Designing a minibinder for a Kribbella anti-sigma factor antagonist

A loop tyrosine is the only aromatic residue in this site on the Kribbella anti-sigma factor antagonist. It is accompanied by acidic and small polar side chains, a proline, and several alanines and leucines.

Target sequence: MTEYAVADAGTTNGVHAVRLCGEVDLTNATDVREAISRIASPDAAVIVIDLTETAYLDSSGIAMLFHLAERLTQRRQTLRIVVPPNSPLRAALDLTTLPQTIPIQPTLE

Starting binder, a helical protein of 77 residues: SSKEEVEKLFREFRKELDKEIKDEEELEAAFDGFINQFMRELRESPENREEIAKAFEKEAEKIAEKVKKFREKRRNQ

Co-folded model of the target and the binder:
Amino acid sequence: MTEYAVADAGTTNGVHAVRLCGEVDLTNATDVREAISRIASPDAAVIVIDLTETAYLDSSGIAMLFHLAERLTQRRQTLRIVVPPNSPLRAALDLTTLPQTIPIQPTLE
Amino acid sequence: SSKEEVEKLFREFRKELDKEIKDEEELEAAFDGFINQFMRELRESPENREEIAKAFEKEAEKIAEKVKKFREKRRNQ
């Protein structure tokens, strides 16, 4: 199984940030989603997934983000993601429909 | 070079889009394949990440426009 790490990056004003490190592919996408779900506060209005240290995210990882967003919406929570503007991940995500559904911001601010 | 490999991936993807893709499922499968190939190139050449990203950005706008037109055509049918 491809290696990853998920870390609590703090909560401020109803926004809970979770940092995803490493790689996400078919072998671990479900485990990553579950790990994020375990850390994400059910009381936060917004969950932010910080991909700044994400080295690899293929179609399975992108699908995982869509599924997470859908689950959070059912709980009346909103998903946002952080992707640095110079990251190849941002360019790849812009080709998908993901930015139309999940807001992307350059930093945690 | 990594730039040439990214340009090759875009050429192959444009050819696939020019095939008669009939629905959103076929389009999504083509995107999945393209994204996976791009991410593998990036993983295999980490020292060239900035060059690869610039090549991708340069070509991505062309692909986004073709995809927009495909979706507009499908919606009108």

All structures and effects on binding described here come from computation, not measurement. Each variant carries several replacements in the binder and is compared with the parent, the best design up to that point.

Variant 1. The replacements are N36A, R43M, A53P and R71E. Binder Asn36 hydrogen-bonds to target Ser59, and Arg43 forms a salt bridge with target Glu23 while resting on the target's Tyr56. Ala53 meets target Pro88, and Arg71 grazes target Thr97. When these enter the parent, predicted binding is weakened. No reliable pose emerges. Losing polar partners and putting proline into helix 3 could each contribute.

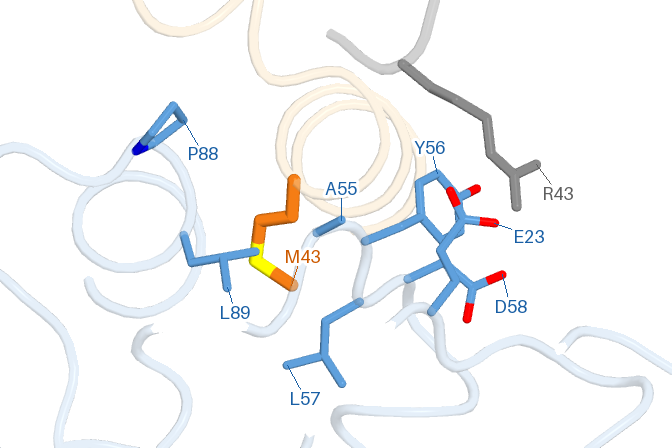
R43M, laid onto the parent's pose near target Glu23 and Tyr56, with the old side chain gray, the new one orange and target residues blue. Throughout, dashed lines are the polar contacts of just the one model drawn; the text goes by what most predictions agree on, which may be fewer bonds.

Variant 2. This combines I35V, M39V, R49K and E57G. Binder Ile35 sits against target Ala92, and Met39 spans target Tyr56, Leu57 and Leu89. Arg49 brushes target Ala55 and Pro88, and binder Glu57 brushes target Pro85 and Ala91. The set is predicted to be detrimental to binding, and the binder's placement is uncertain. The valines may be too short, and glycine may loosen helix 3.

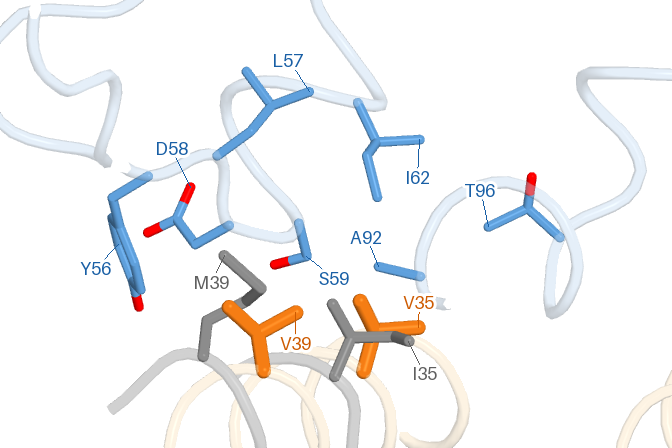
M39V and I35V near target Tyr56, Leu57 and Ala92.

Variant 3. L42F and F56P alter binder Leu42, which contacts target Pro88, and binder Phe56, which covers target Ala91, Ala92 and Leu95. The pair is computed to be unfavorable for binding. There is no dependable pose, but proline both removes a broad hydrophobic surface and disrupts helical hydrogen bonding, so it is a plausible cause.

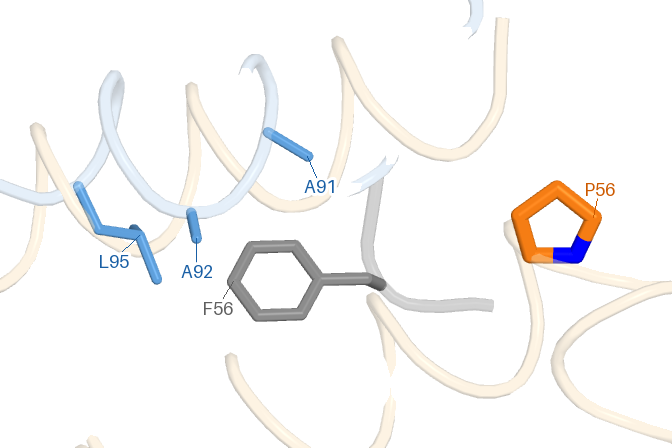
F56P, laid onto the parent's pose beside target Ala91, Ala92 and Leu95.

Variant 4. D32L and L42H replace binder Asp32, which lies against target Ser59, and Leu42, beside target Pro88. When they are introduced, the modelled complex is weaker and its geometry unresolved. Either could be a mismatch, since leucine is a nonpolar neighbor for serine and histidine a polar one for proline.

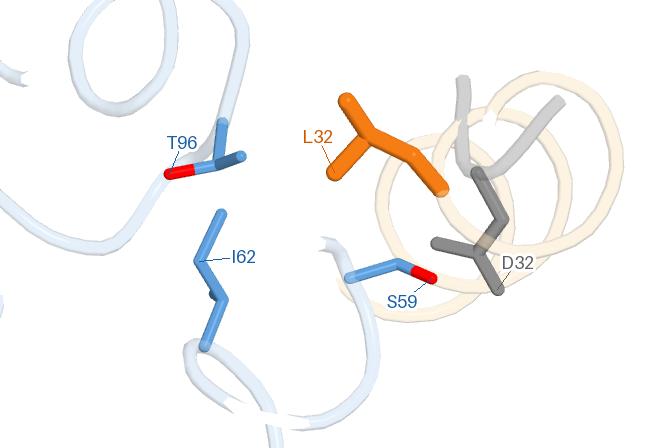
D32L near target Ser59, Ile62 and Thr96.

Variant 5. M39L and L42W change binder Met39, which touches target Tyr56, Leu57 and Leu89, and Leu42, which touches target Pro88. With both in the parent, predicted binding is weakened, and no trustworthy arrangement is found. Branched leucine may lack methionine's flexible reach, while tryptophan may crowd the proline.

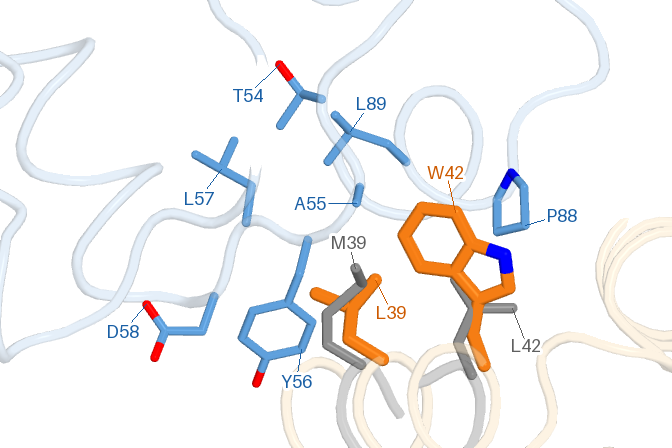
M39L and L42W near target Tyr56, Leu57, Pro88 and Leu89.

Variant 6. I35V and N36D affect binder Ile35, against target Ala92, and Asn36, hydrogen-bonded to target Ser59. Applied to this binder, they are predicted to be detrimental, and the docking is uncertain. One removes a little hydrophobic bulk and the other adds a negative charge, and this comparison cannot separate them.

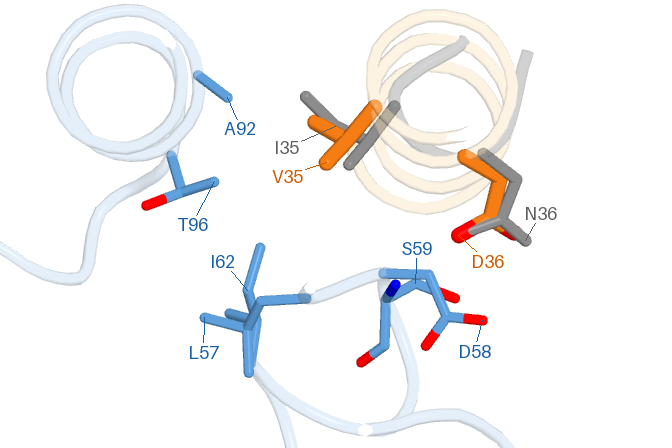
I35V and N36D, laid onto the parent's pose near target Asp58, Ser59 and Ala92.

Variant 7. Here N36D accompanies F38Y. Binder Asn36 bonds to target Ser59, including its backbone, and Phe38 lies over target Pro88 and Ala92. The pair is predicted to be strongly favorable for binding and is carried forward. Binder Tyr38 keeps the ring contacts and adds a hydrogen bond to the backbone of target Pro88. Binder Asp36 retains the serine bonds despite the like charge of nearby target Asp58. The new hydroxyl is an appealing explanation, though neither replacement is tested alone.

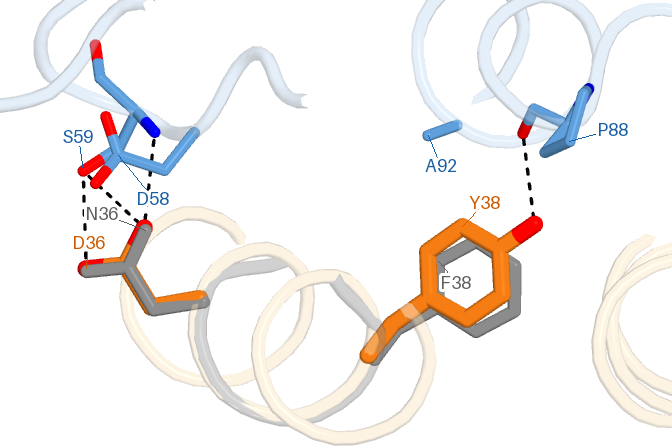
N36D and F38Y with target Asp58, Ser59, Pro88 and Ala92.

Variant 8. M39T and R71L replace binder Met39, against target Tyr56, Leu57 and Leu89, and Arg71, which only skims target Thr97. When they are introduced, the computed complex is much weaker, with no reliable pose. Since position 71 is peripheral, the likelier cause is that short, polar threonine cannot fill methionine's place.

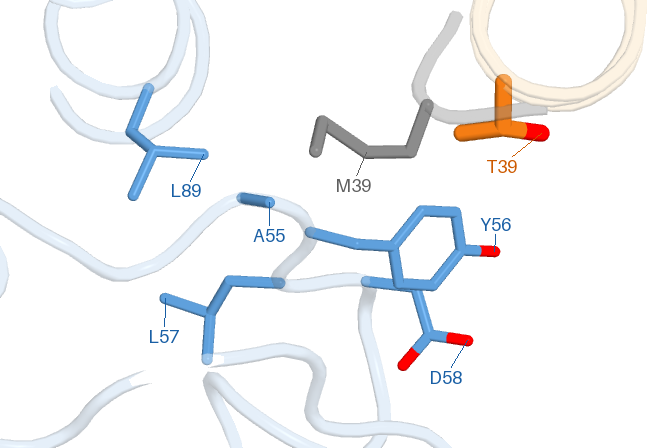
M39T, laid onto the parent's pose near target Tyr56, Leu57 and Leu89.

Variant 9. The replacements are D36Q, Y38W, A53F and I63M. Binder Asp36 bonds to target Ser59, and Tyr38 to the backbone of target Pro88. Ala53 also meets that proline, while Ile63 grazes target Leu95. In the parent, this set greatly weakens predicted binding and leaves the placement unclear. Tryptophan lacks the hydroxyl, glutamine shifts the polar group outward, and the larger rings may compete for space.

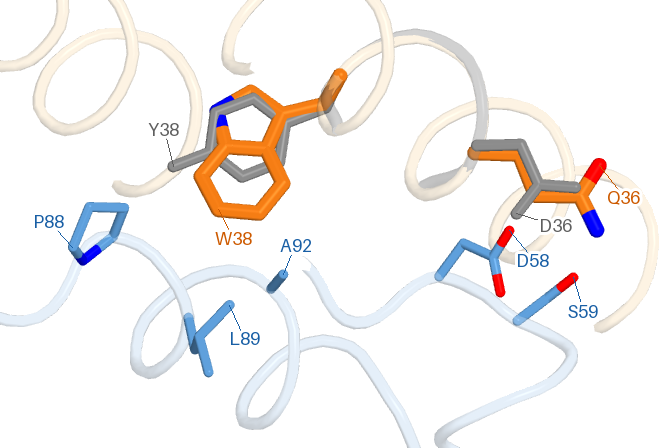
Y38W and D36Q, laid onto the parent's pose near target Ser59, Pro88 and Ala92.

Variant 10. F34V and A53L change binder Phe34, against target Leu95, and Ala53, against target Pro88. They are predicted to be highly beneficial for binding, and this variant becomes the parent. Binder Val34 still reaches target Leu95, and Leu53 lightly touches target Asn86, Pro88 and Ala91. Binder Arg49 loses a hydrogen bond to the backbone of target Ala55. These contacts do not explain so large a gain, though redistributed bulk might help the helices settle together.

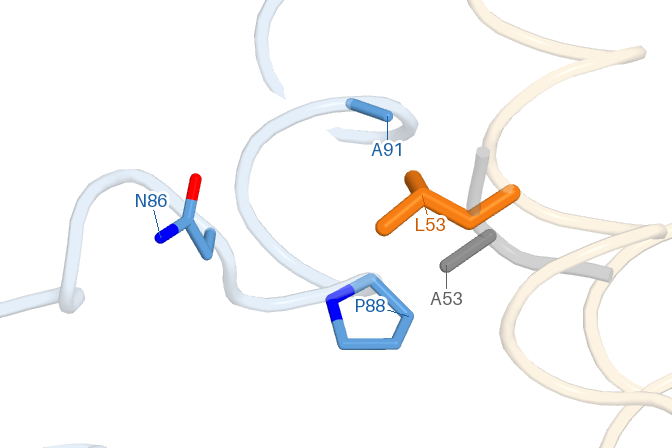
A53L beside target Asn86, Pro88 and Ala91.

Variant 11. This combines K15E, A29E, L42V and K62E. Of the original binder residues, only Leu42 makes a lasting contact, with target Pro88. The set is computed to be favorable for binding and is kept. Binder Val42 maintains that contact, and Leu53 settles against target Asn86. Binder Ile35 loses its contact with target Ala92, and Met39 those with target Leu57 and Leu89. The new glutamates stay clear of the target, so the gain could reflect a better fit for valine or a change in overall charge.

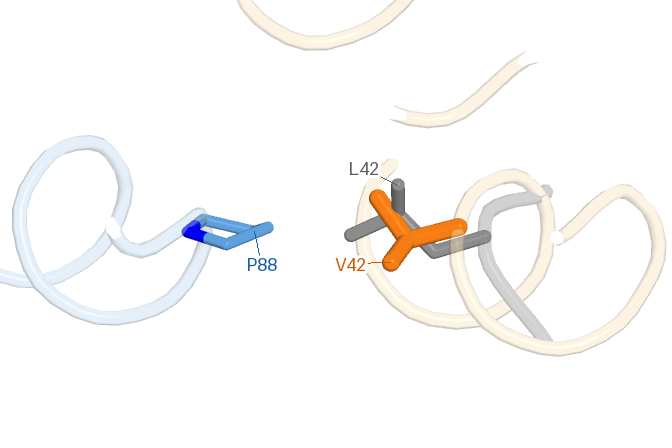
L42V next to target Pro88.

Variant 12. E5K and E57L replace binder Glu5, away from the interface, and binder Glu57, which brushes target Ala91. When they are introduced, the modelled complex is essentially no different in strength, so the parent stays. The new leucine makes fuller contact with target Ala91, but extra hydrophobic surface at this edge apparently adds little.

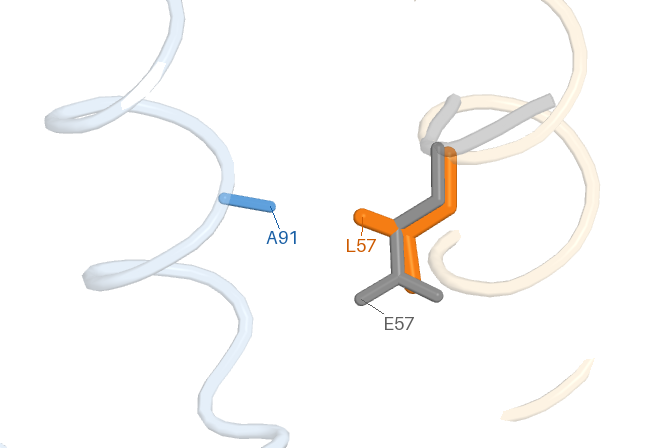
E57L next to target Ala91.

Variant 13. F31K and A64R alter binder Phe31, which rests on target Leu95, and Ala64, which has no persistent target partner. With these in the parent, predicted binding is weakened. Binder Lys31 still meets target Leu95, and Arg64 hydrogen-bonds to the backbone of target Asp94. Other contacts come and go, with binder Val34 leaving target Leu95 and Leu53 leaving target Asn86. Lysine probably covers a leucine less well than phenylalanine does.

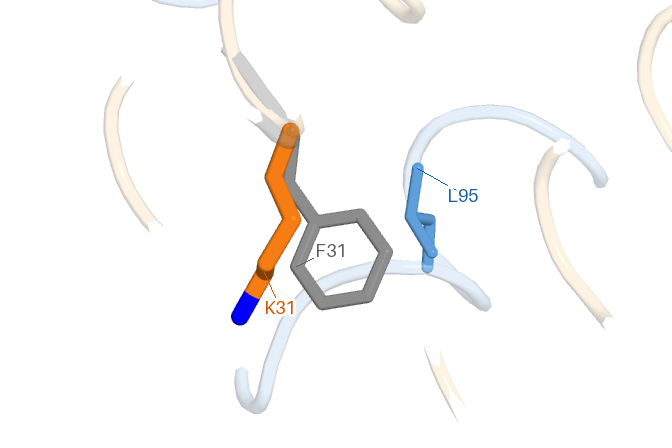
F31K against target Leu95.

Variant 14. L17I and D32L change binder Leu17, in helix 1 away from the target, and Asp32, against target Ser59. The pair is predicted to be highly detrimental to binding. Binder Leu32 still touches the serine, but Val34, Ile35 and Leu53 lose contact with target Leu95, Asp58 and Asn86, respectively. Both variants containing D32L fare worse, suggesting a polar preference here, although L17I could also disturb the fold.

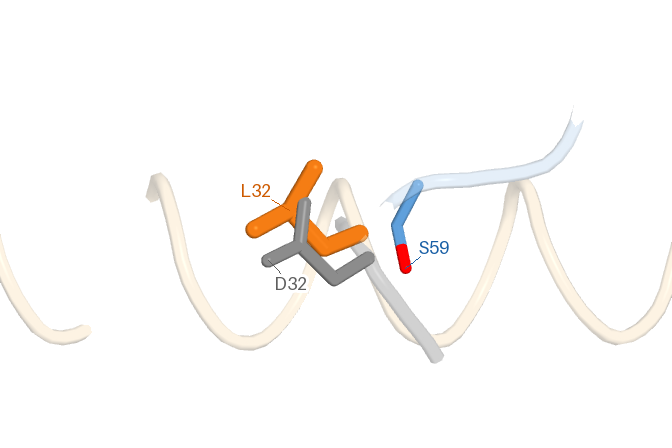
D32L beside target Ser59.

Variant 15. The replacements are F31R, D32S, D36L and A60P. Binder Phe31 contacts target Leu95, which Ala60 also grazes, while Asp32 touches target Ser59 and Asp36 hydrogen-bonds to it. The set is computed to be strongly unfavorable for binding, and no credible pose results. Leucine's side chain cannot hydrogen-bond, arginine puts charge beside a hydrophobic residue, and proline may distort helix 3.

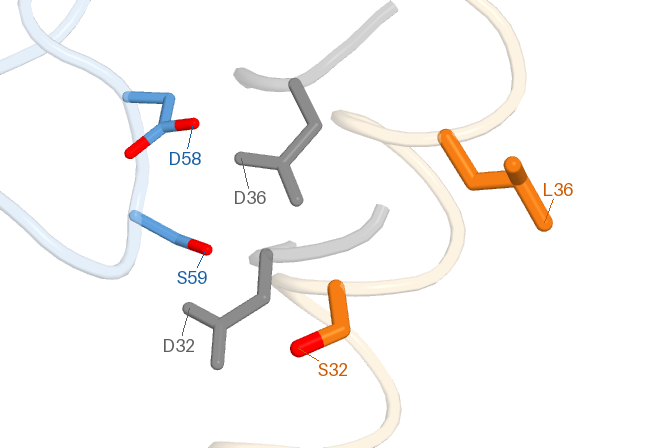
D36L and D32S, laid onto the parent's pose near target Asp58 and Ser59.

Variant 16. I35V and E57L replace binder Ile35, now against target Asp58, Ile62 and Leu95, and binder Glu57, which brushes target Ala91. When they are introduced, the predicted complex is much weaker. Binder Val35 only skims target Ser59, Ile62 and Ala92, the new leucine meets target Leu95, and neighboring contacts rearrange. E57L was tolerated in variant 12, whereas every variant with I35V fares worse, so the shorter side chain at 35 is the likely cause.

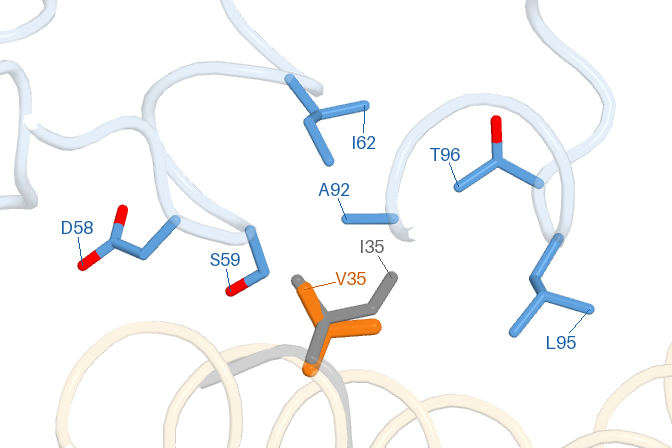
I35V among target Asp58, Ser59, Ile62, Ala92 and Leu95.

Variant 17. F31H and R43S change binder Phe31, on target Leu95, and Arg43, which pairs with target Glu23 and lies against target Tyr56. When these enter the parent, predicted binding is greatly weakened. Binder His31 keeps the leucine contact and adds a hydrogen bond to its backbone. Binder Ser43 still touches the tyrosine, but the salt bridge is gone. That loss and the more polar ring at 31 may both matter.

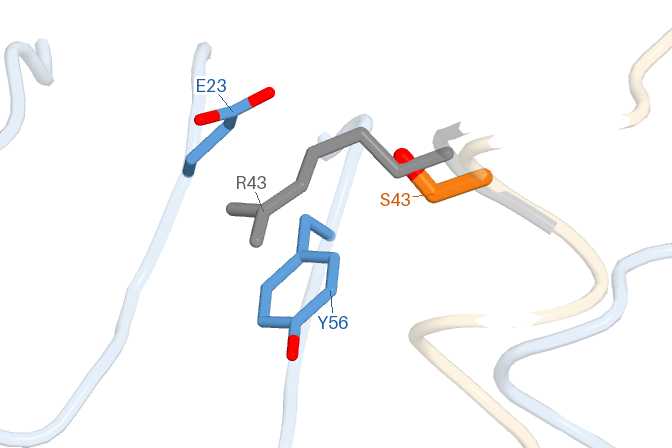
R43S near target Glu23 and Tyr56.

The best design overall is variant 11, which carries K15E, A29E, F34V, N36D, F38Y, L42V, A53L and K62E. It is predicted to bind far better than the starting design, and its interface is modelled with confidence.

Final binder: SSKEEVEKLFREFREELDKEIKDEEELEEAFDGVIDQYMREVRESPENREEILKAFEKEAEEIAEKVKKFREKRRNQ

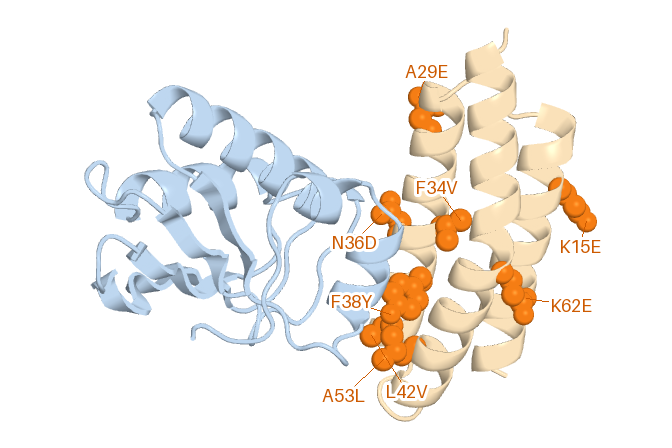
The whole final complex, with the target pale blue, the binder pale orange and side chains that differ from the start as orange spheres.

The predictions favor hydrophobic cover for target Ala91, Ala92 and Leu95, built from binder Phe31, Val34 and Phe56, with Ile35 also reaching target Ile62. Around target Pro88, they favor a tyrosine at binder position 38 that can bond to the backbone, with moderate aliphatic side chains, Val42 and Leu53, nearby. Binder Met39 and Arg43 lie against target Tyr56, and the arginine supplies a positive partner for target Glu23. Target Ser59 appears to suit short polar neighbors, the aspartates at binder positions 32 and 36.

Because the replacements come in groups, the cautions are also inferences. The predictions argue against shortening binder Ile35 or Met39, removing the charge at 43, and placing polar or charged residues at 31. They also disfavor leucine at 32 or 36, aromatic rings at 42 or 53, and proline within helix 3.